The target is a MerR family transcriptional regulator from Hyphomicrobiales.

Target sequence: MLTIGELAKATGTNVSTIRYWEQTGLLAPSGRSEGNQRRYTEDEQDRLAFIRHARDLGLSVDAIRDLIDLSHRPDMPDTEADRIASEQLAEIREKIDRLKKLENELVQMSTRRVPLDGNKSRVIQALARFERPSTETE

Starting binder sequence: GVEGIEKLEYANDAQAEELIRAAAELFDQGELERAHKVAQRLADVMGRQSFMPTELMDRAAEVLDNVQTRMAQ

All structures and binding effects here are predictions from evaluating modelled interfaces, not measurements.

## Variant 1: Met52

The binder's loop residue Met52 only grazes target Arg55. Does glycine in place of Met52 help or hurt?

It helps predicted binding, and this variant becomes the parent, the design on which further substitutions are made. Gly52 also just brushes Arg55, but the binder shifts. Its Ala43 now rests on target Tyr20, while its Asp44 and Gln40 hydrogen-bond to target Tyr20 and Gln23, respectively. Binder Met46 leaves Tyr20, and binder Ala61 leaves target Thr17. The gain probably comes from this repositioning.

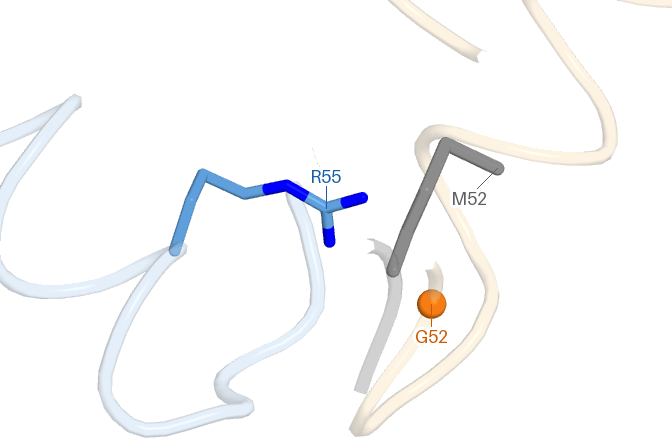
Glycine (orange) in place of Met52 (gray), with target Arg55 in blue. Dashes in these pictures mark polar contacts in a single prediction; only those that persist from model to model count as bonds in the text.

## Variant 2: Tyr10 and Thr69

Binder Tyr10, in a loop, lies against target Pro133, and Thr69 in binder helix 3 skims target Arg19. Is lysine in place of Tyr10, with arginine in place of Thr69, beneficial, detrimental or neutral?

Detrimental, by prediction, so the parent stays. Lys10 finds no steady partner, and Arg69 brings positive charge close to Arg19. Lost packing, repulsion or both could be responsible.

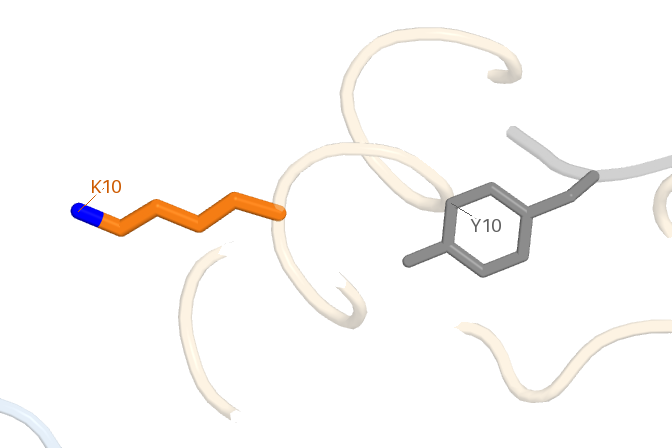
Lysine in place of Tyr10, with the old binder laid onto the new pose.

## Variant 3: Ser50 and Phe51

In the loop between binder helices 2 and 3, Ser50 lightly touches target Gly58, Ser60 and Lys95. Its neighbour Phe51 packs against target Gly58, Lys95 and Phe130, with a backbone hydrogen bond to Gly58. Would you expect alanine in place of Ser50 and valine in place of Phe51 to destabilise the complex?

Yes, the modelled complex is likely destabilised, and the parent is kept. Ala50 retains the light contacts, but Val51 has no steady ones. Binder Asp65 gains a hydrogen bond to target Ser16, while binder Ala61 comes off target Tyr20. The missing aromatic ring is the likelier cause, though the substitutions are not separated.

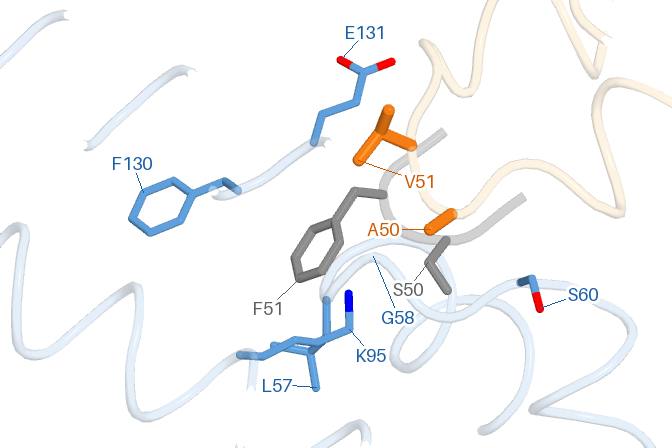
Alanine and valine in place of Ser50 and Phe51, with target Gly58, Ser60, Lys95 and Phe130.

## Variant 4: Ala43 and Ala61

Binder Ala43 in helix 2 and Ala61 in helix 3 both rest on target Tyr20, which also hydrogen-bonds to the Ala43 backbone. In which direction do valine in place of Ala43 and isoleucine in place of Ala61 push binding?

Sharply upward in the prediction, and both are carried forward. Val43 stays against Tyr20, while Ile61 spans target Ser16, Thr17 and Tyr20. Larger nonpolar side chains plausibly fill the space along this target helix better. Together they seem to outweigh losing the hydrogen bonds from binder Gln40 and Asp44 and the contact of binder Phe51 with target Phe130.

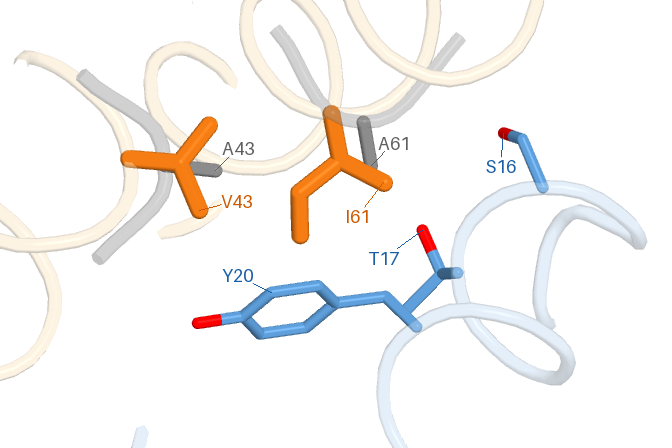
Valine and isoleucine in place of Ala43 and Ala61, with target Ser16, Thr17 and Tyr20.

## Variant 5: Ile61

Binder Ile61 covers target Ser16, Thr17 and Tyr20. Does valine in place of Ile61 help or hurt?

It hurts predicted binding, so isoleucine stays. Valine still meets Ser16 and Tyr20 but no longer reaches Thr17. Both side chains are branched and nonpolar, which suggests that the reach of isoleucine's extra carbon matters.

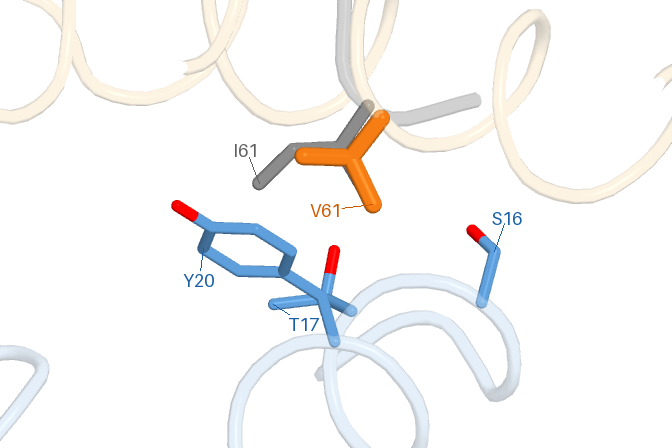
Valine in place of Ile61, with target Ser16, Thr17 and Tyr20.

## Variant 6: Arg48

Arg48, in binder helix 2, makes only glancing contact with target Ser60 and Asp62. Which label fits leucine in place of Arg48: beneficial, detrimental or neutral?

Strongly detrimental, as computed, and the parent stands. The variant cannot be placed reliably on the target. Arginine's faint contacts do not explain so large an effect.

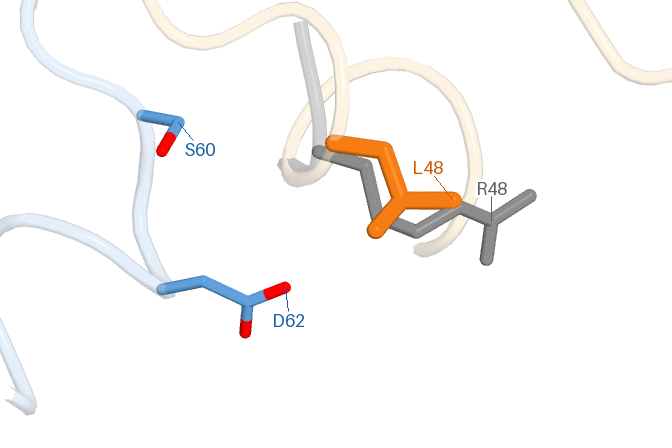
Leucine in place of Arg48, laid onto the parent's pose, with target Ser60 and Asp62.

## Variant 7: Ser50 and Gln68

Binder Ser50 brushes target Gly58, Ser60 and Lys95, and Gln68 in binder helix 3 just reaches target Gln23. Would you expect tyrosine in place of Ser50 and serine in place of Gln68 to destabilise the complex?

Yes, severe destabilisation is predicted, and neither is kept. No dependable binding arrangement emerges. Tyrosine may be too bulky where the loop approaches the target, but the change at 68 could also contribute.

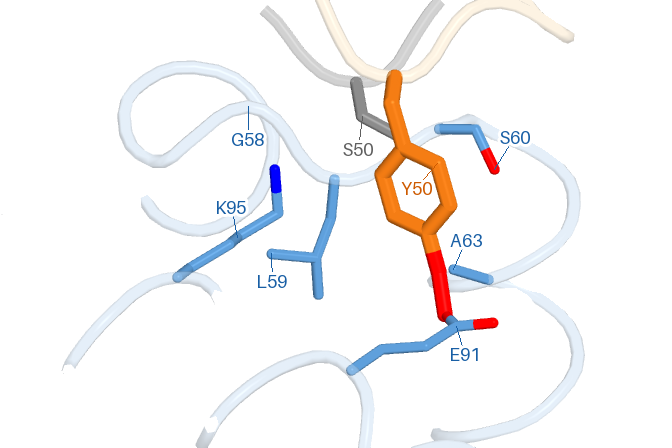
Tyrosine in place of Ser50, with target Gly58, Ser60, Glu91 and Lys95.

## Variant 8: Gly47 and Gly52

Gly47, in binder helix 2, shares a backbone hydrogen bond with target Val61, while binder Gly52 has no steady contact. In which direction do serine in place of Gly47 and methionine in place of Gly52 push binding?

Upward, by prediction, giving a new parent. The binder shifts, with Ser47 resting on Val61 and bonding backbone to backbone with target Val61 and Asp62. The restored Met52 grazes target Arg132, which now hydrogen-bonds to the backbone of binder Phe51. Binder Met57 moves from target Tyr20 to Val61, and binder Leu64 settles on Tyr20. Since removing Met52 helped earlier, serine may be the main contributor, but methionine could act differently in this pose.

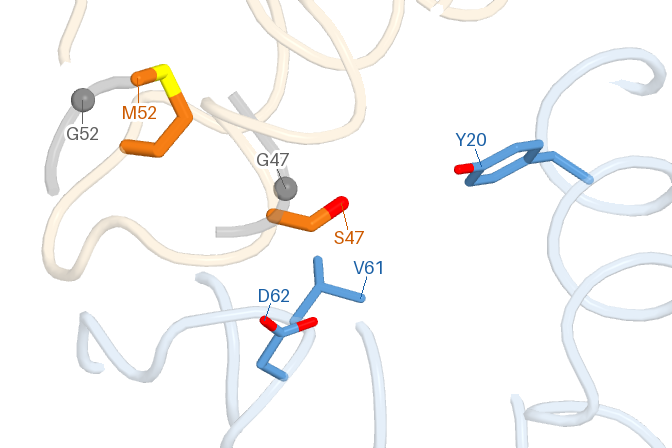
Serine and methionine in place of Gly47 and Gly52, with target Tyr20, Val61 and Asp62.

## Variant 9: Gln49 and Ser50

In the binder's loop, Gln49 skims target Ser60 and Arg132, and Ser50 now hydrogen-bonds to target Glu91 and Lys95. Does valine in place of Gln49, with glycine in place of Ser50, help or hurt?

It hurts modelled binding badly, so the parent remains. Val49 only grazes target Thr135, and Gly50 trades the hydrogen bonds for faint contacts around target Gly58. Binder Phe51 loses its bond to Arg132, and binder Thr54 and Leu64 stop packing against target Arg55 and Tyr20, respectively. Such scattered losses suggest an altered loop shape, which either substitution could cause.

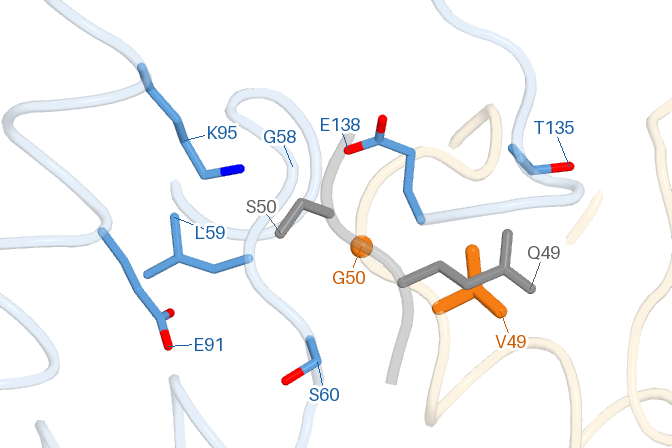
Valine and glycine in place of Gln49 and Ser50, with target Gly58, Ser60, Glu91, Lys95 and Thr135.

## Variant 10: Asp58

Asp58, in binder helix 3, touches and hydrogen-bonds to target Thr17 and forms a salt bridge with target Arg55. Is glutamine in place of Asp58 beneficial, detrimental or neutral?

Highly detrimental in the prediction, so aspartate stays. Gln58 lies against target Asn14 and Thr17 and bonds to the Asn14 backbone, but the salt bridge is gone. Packing by binder Thr54 and Met57 is also lost. New hydrogen bonds from binder Met52 and Asp65 do not compensate, suggesting that this site favors a short, negatively charged side chain.

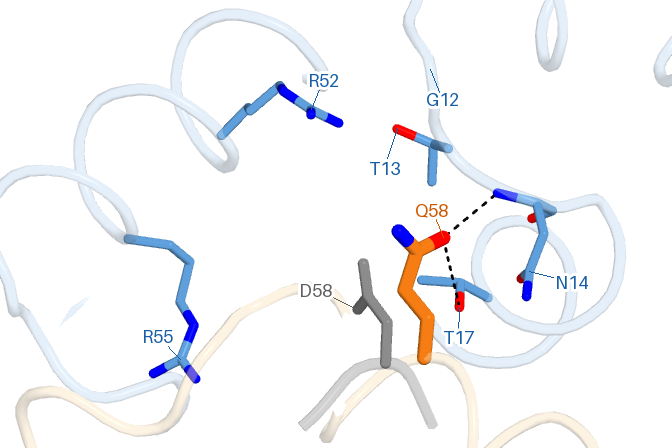
Glutamine in place of Asp58, with target Asn14, Thr17 and Arg55.

## Variant 11: Asn12 and Arg48

The binder's loop residue Asn12 has no steady target contact, and its Arg48 brushes target Ser60 and Asp62. Would you expect aspartate in place of Asn12 and valine in place of Arg48 to destabilise the complex?

No, predicted stability stays about the same, and the parent is retained. Asp12 remains unengaged, Val48 packs against Asp62, and binder Phe51 loses its bond to target Arg132. Positive charge at 48 therefore seems dispensable here. The contrast with leucine could reflect side-chain shape, the different parent or the accompanying substitution.

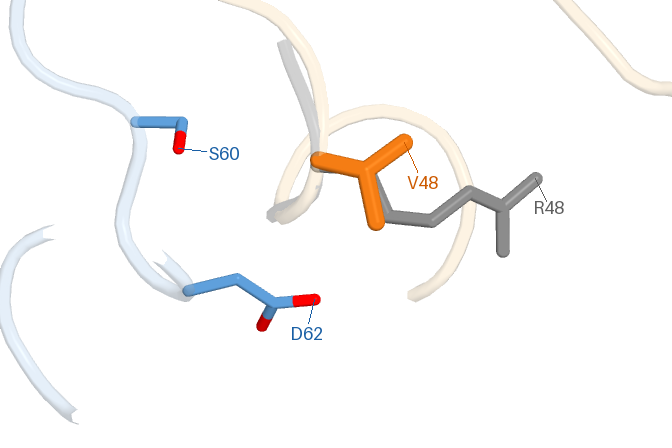
Valine in place of Arg48, with target Ser60 and Asp62.

## Variant 12: Ser50

Binder Ser50 hydrogen-bonds to target Glu91 and Lys95. In which direction does alanine in place of Ser50 push binding?

Nowhere; computed binding roughly stays put, and serine is kept. Ala50 only brushes target Gly58, Ser60 and Lys95, and binder Phe51 loses its bond to target Arg132. These hydrogen bonds apparently add little, perhaps because water can replace them. Although the parent differs, this also points to Phe51 as the costly loss in variant 3.

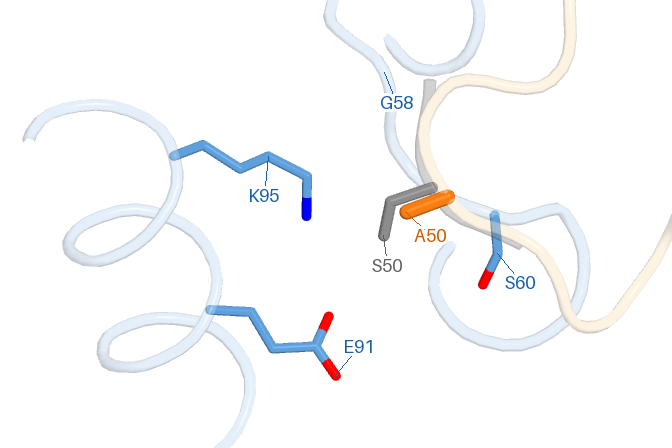
Alanine in place of Ser50, with target Gly58, Ser60, Glu91 and Lys95.

## Variant 13: Ser47 and Leu64

Binder Ser47 rests on target Val61 and bonds to the backbone of Val61 and Asp62, while binder Leu64 meets target Tyr20. Does glutamate in place of Ser47, with methionine in place of Leu64, help or hurt?

Neither, as modelled, so the parent is unchanged. Met64 still meets Tyr20. Glu47 keeps serine's contacts and adds packing and a hydrogen bond with Tyr20, plus a salt bridge to target Arg65. It also sits near the target's negative Asp62, which may cancel those gains.

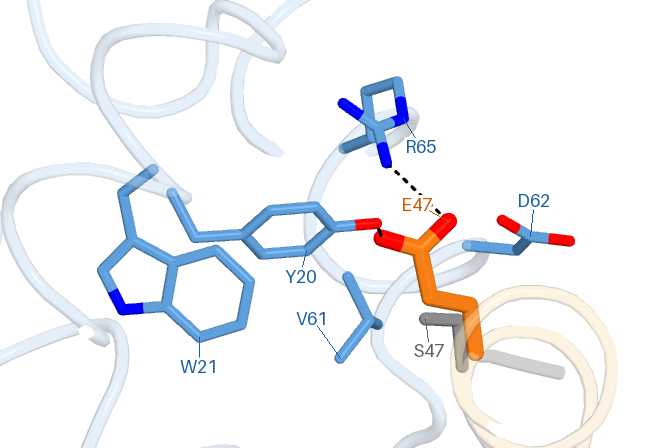
Glutamate in place of Ser47, with target Tyr20, Val61, Asp62 and Arg65.

## Variant 14: Phe51 and Ile61

Binder Phe51 lies against target Gly58, Lys95 and Arg132, its backbone bonding to Gly58 and Arg132. Binder Ile61 covers target Thr17 and Tyr20. Which label fits serine in place of Phe51 with glutamine in place of Ile61: beneficial, detrimental or neutral?

Severely detrimental, by prediction, and both are dropped. The model finds no convincing placement for the binder. Making both nonpolar side chains polar probably removes important packing, though their shares cannot be separated.

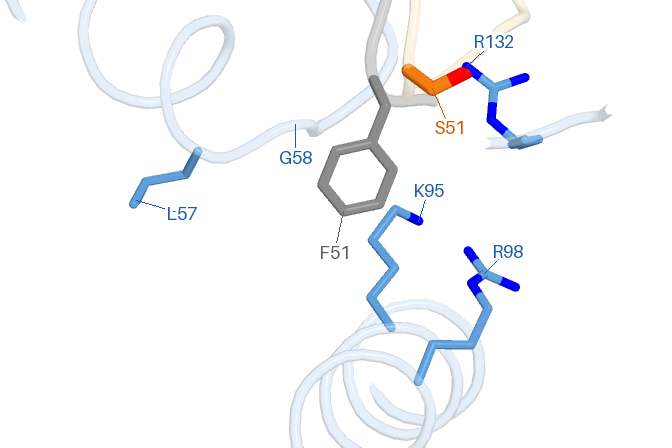
Serine in place of Phe51, laid onto the parent's pose, with target Gly58, Lys95 and Arg132.

## Variant 15: Gln40

Gln40, in binder helix 2, now only grazes target Tyr20. Would you expect isoleucine in place of Gln40 to destabilise the complex?

No, modelled stability is much the same, and the parent stays. Ile40 makes no steady contact, and binder Phe51 loses its bond to target Arg132. Position 40 appears peripheral in this pose.

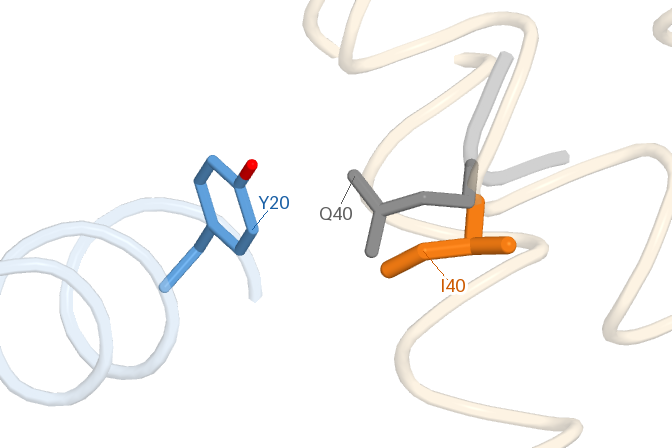
Isoleucine in place of Gln40, with target Tyr20.

## Variant 16: Phe51 and Asp65

Binder Phe51 contacts target Gly58, Lys95 and Arg132. Asp65, in binder helix 3, rests on target Ser16 and forms a salt bridge with target Arg19. In which direction do alanine in place of Phe51 and asparagine in place of Asp65 push binding?

Downward, as predicted, so neither is adopted. Ala51 keeps only the backbone bond to Gly58, and Asn65 stays on Ser16 without the salt bridge. Binder Leu64 also leaves target Tyr20. Losing the ring, the charge or both could account for the decline.

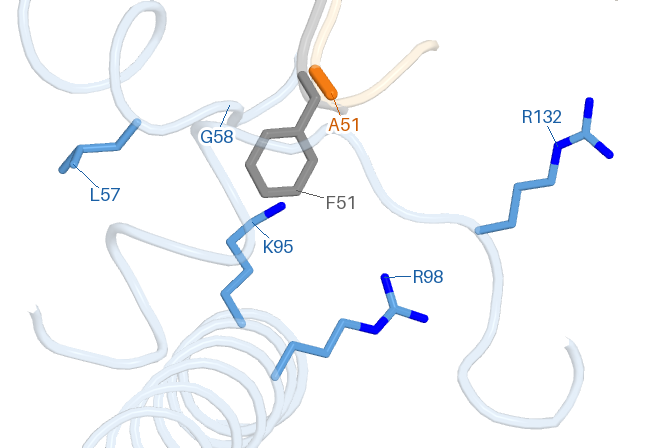
Alanine in place of Phe51, with target Gly58, Lys95 and Arg132.

## What the target favors

The best design is variant 8, predicted to bind far better than the start. It carries valine in place of Ala43, serine in place of Gly47 and isoleucine in place of Ala61.

Final binder sequence: GVEGIEKLEYANDAQAEELIRAAAELFDQGELERAHKVAQRLVDVMSRQSFMPTELMDRAIEVLDNVQTRMAQ

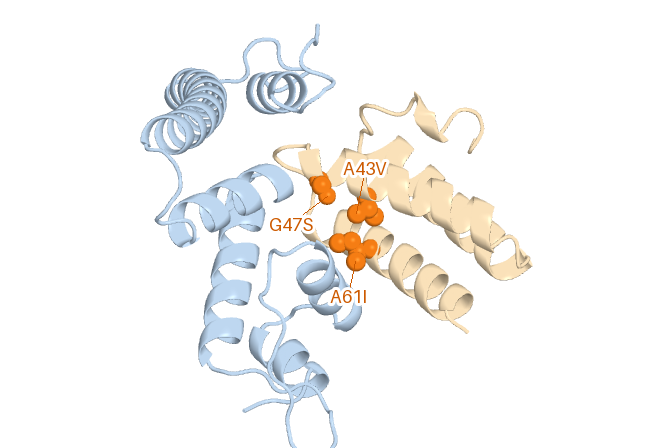
The final complex, with the target pale blue, the binder pale orange and side chains that differ from the start as orange spheres.

The predictions favor nonpolar packing around target Thr17 and Tyr20, supplied by binder Val43, Ile61 and Leu64, with the clearest evidence for isoleucine at 61. They also favor aspartate at binder position 58, facing target Arg55. Binder Asp65 may serve similarly opposite target Arg19, though it is never changed alone.

Along target Gly58 to Asp62, the favored design makes backbone hydrogen bonds from binder Ser47 and Phe51. Position 51 appears to need a large nonpolar side chain such as phenylalanine, although every replacement comes with another substitution. Binder position 50 accepts a small residue, serine or alanine.

In the binder, the predictions argue against shortening Ile61, neutralising Asp58 or putting leucine at 48. Paired substitutions also caution against shrinking Phe51, placing tyrosine or glycine at 50, making 61 polar, or bringing positive charge near target Arg19.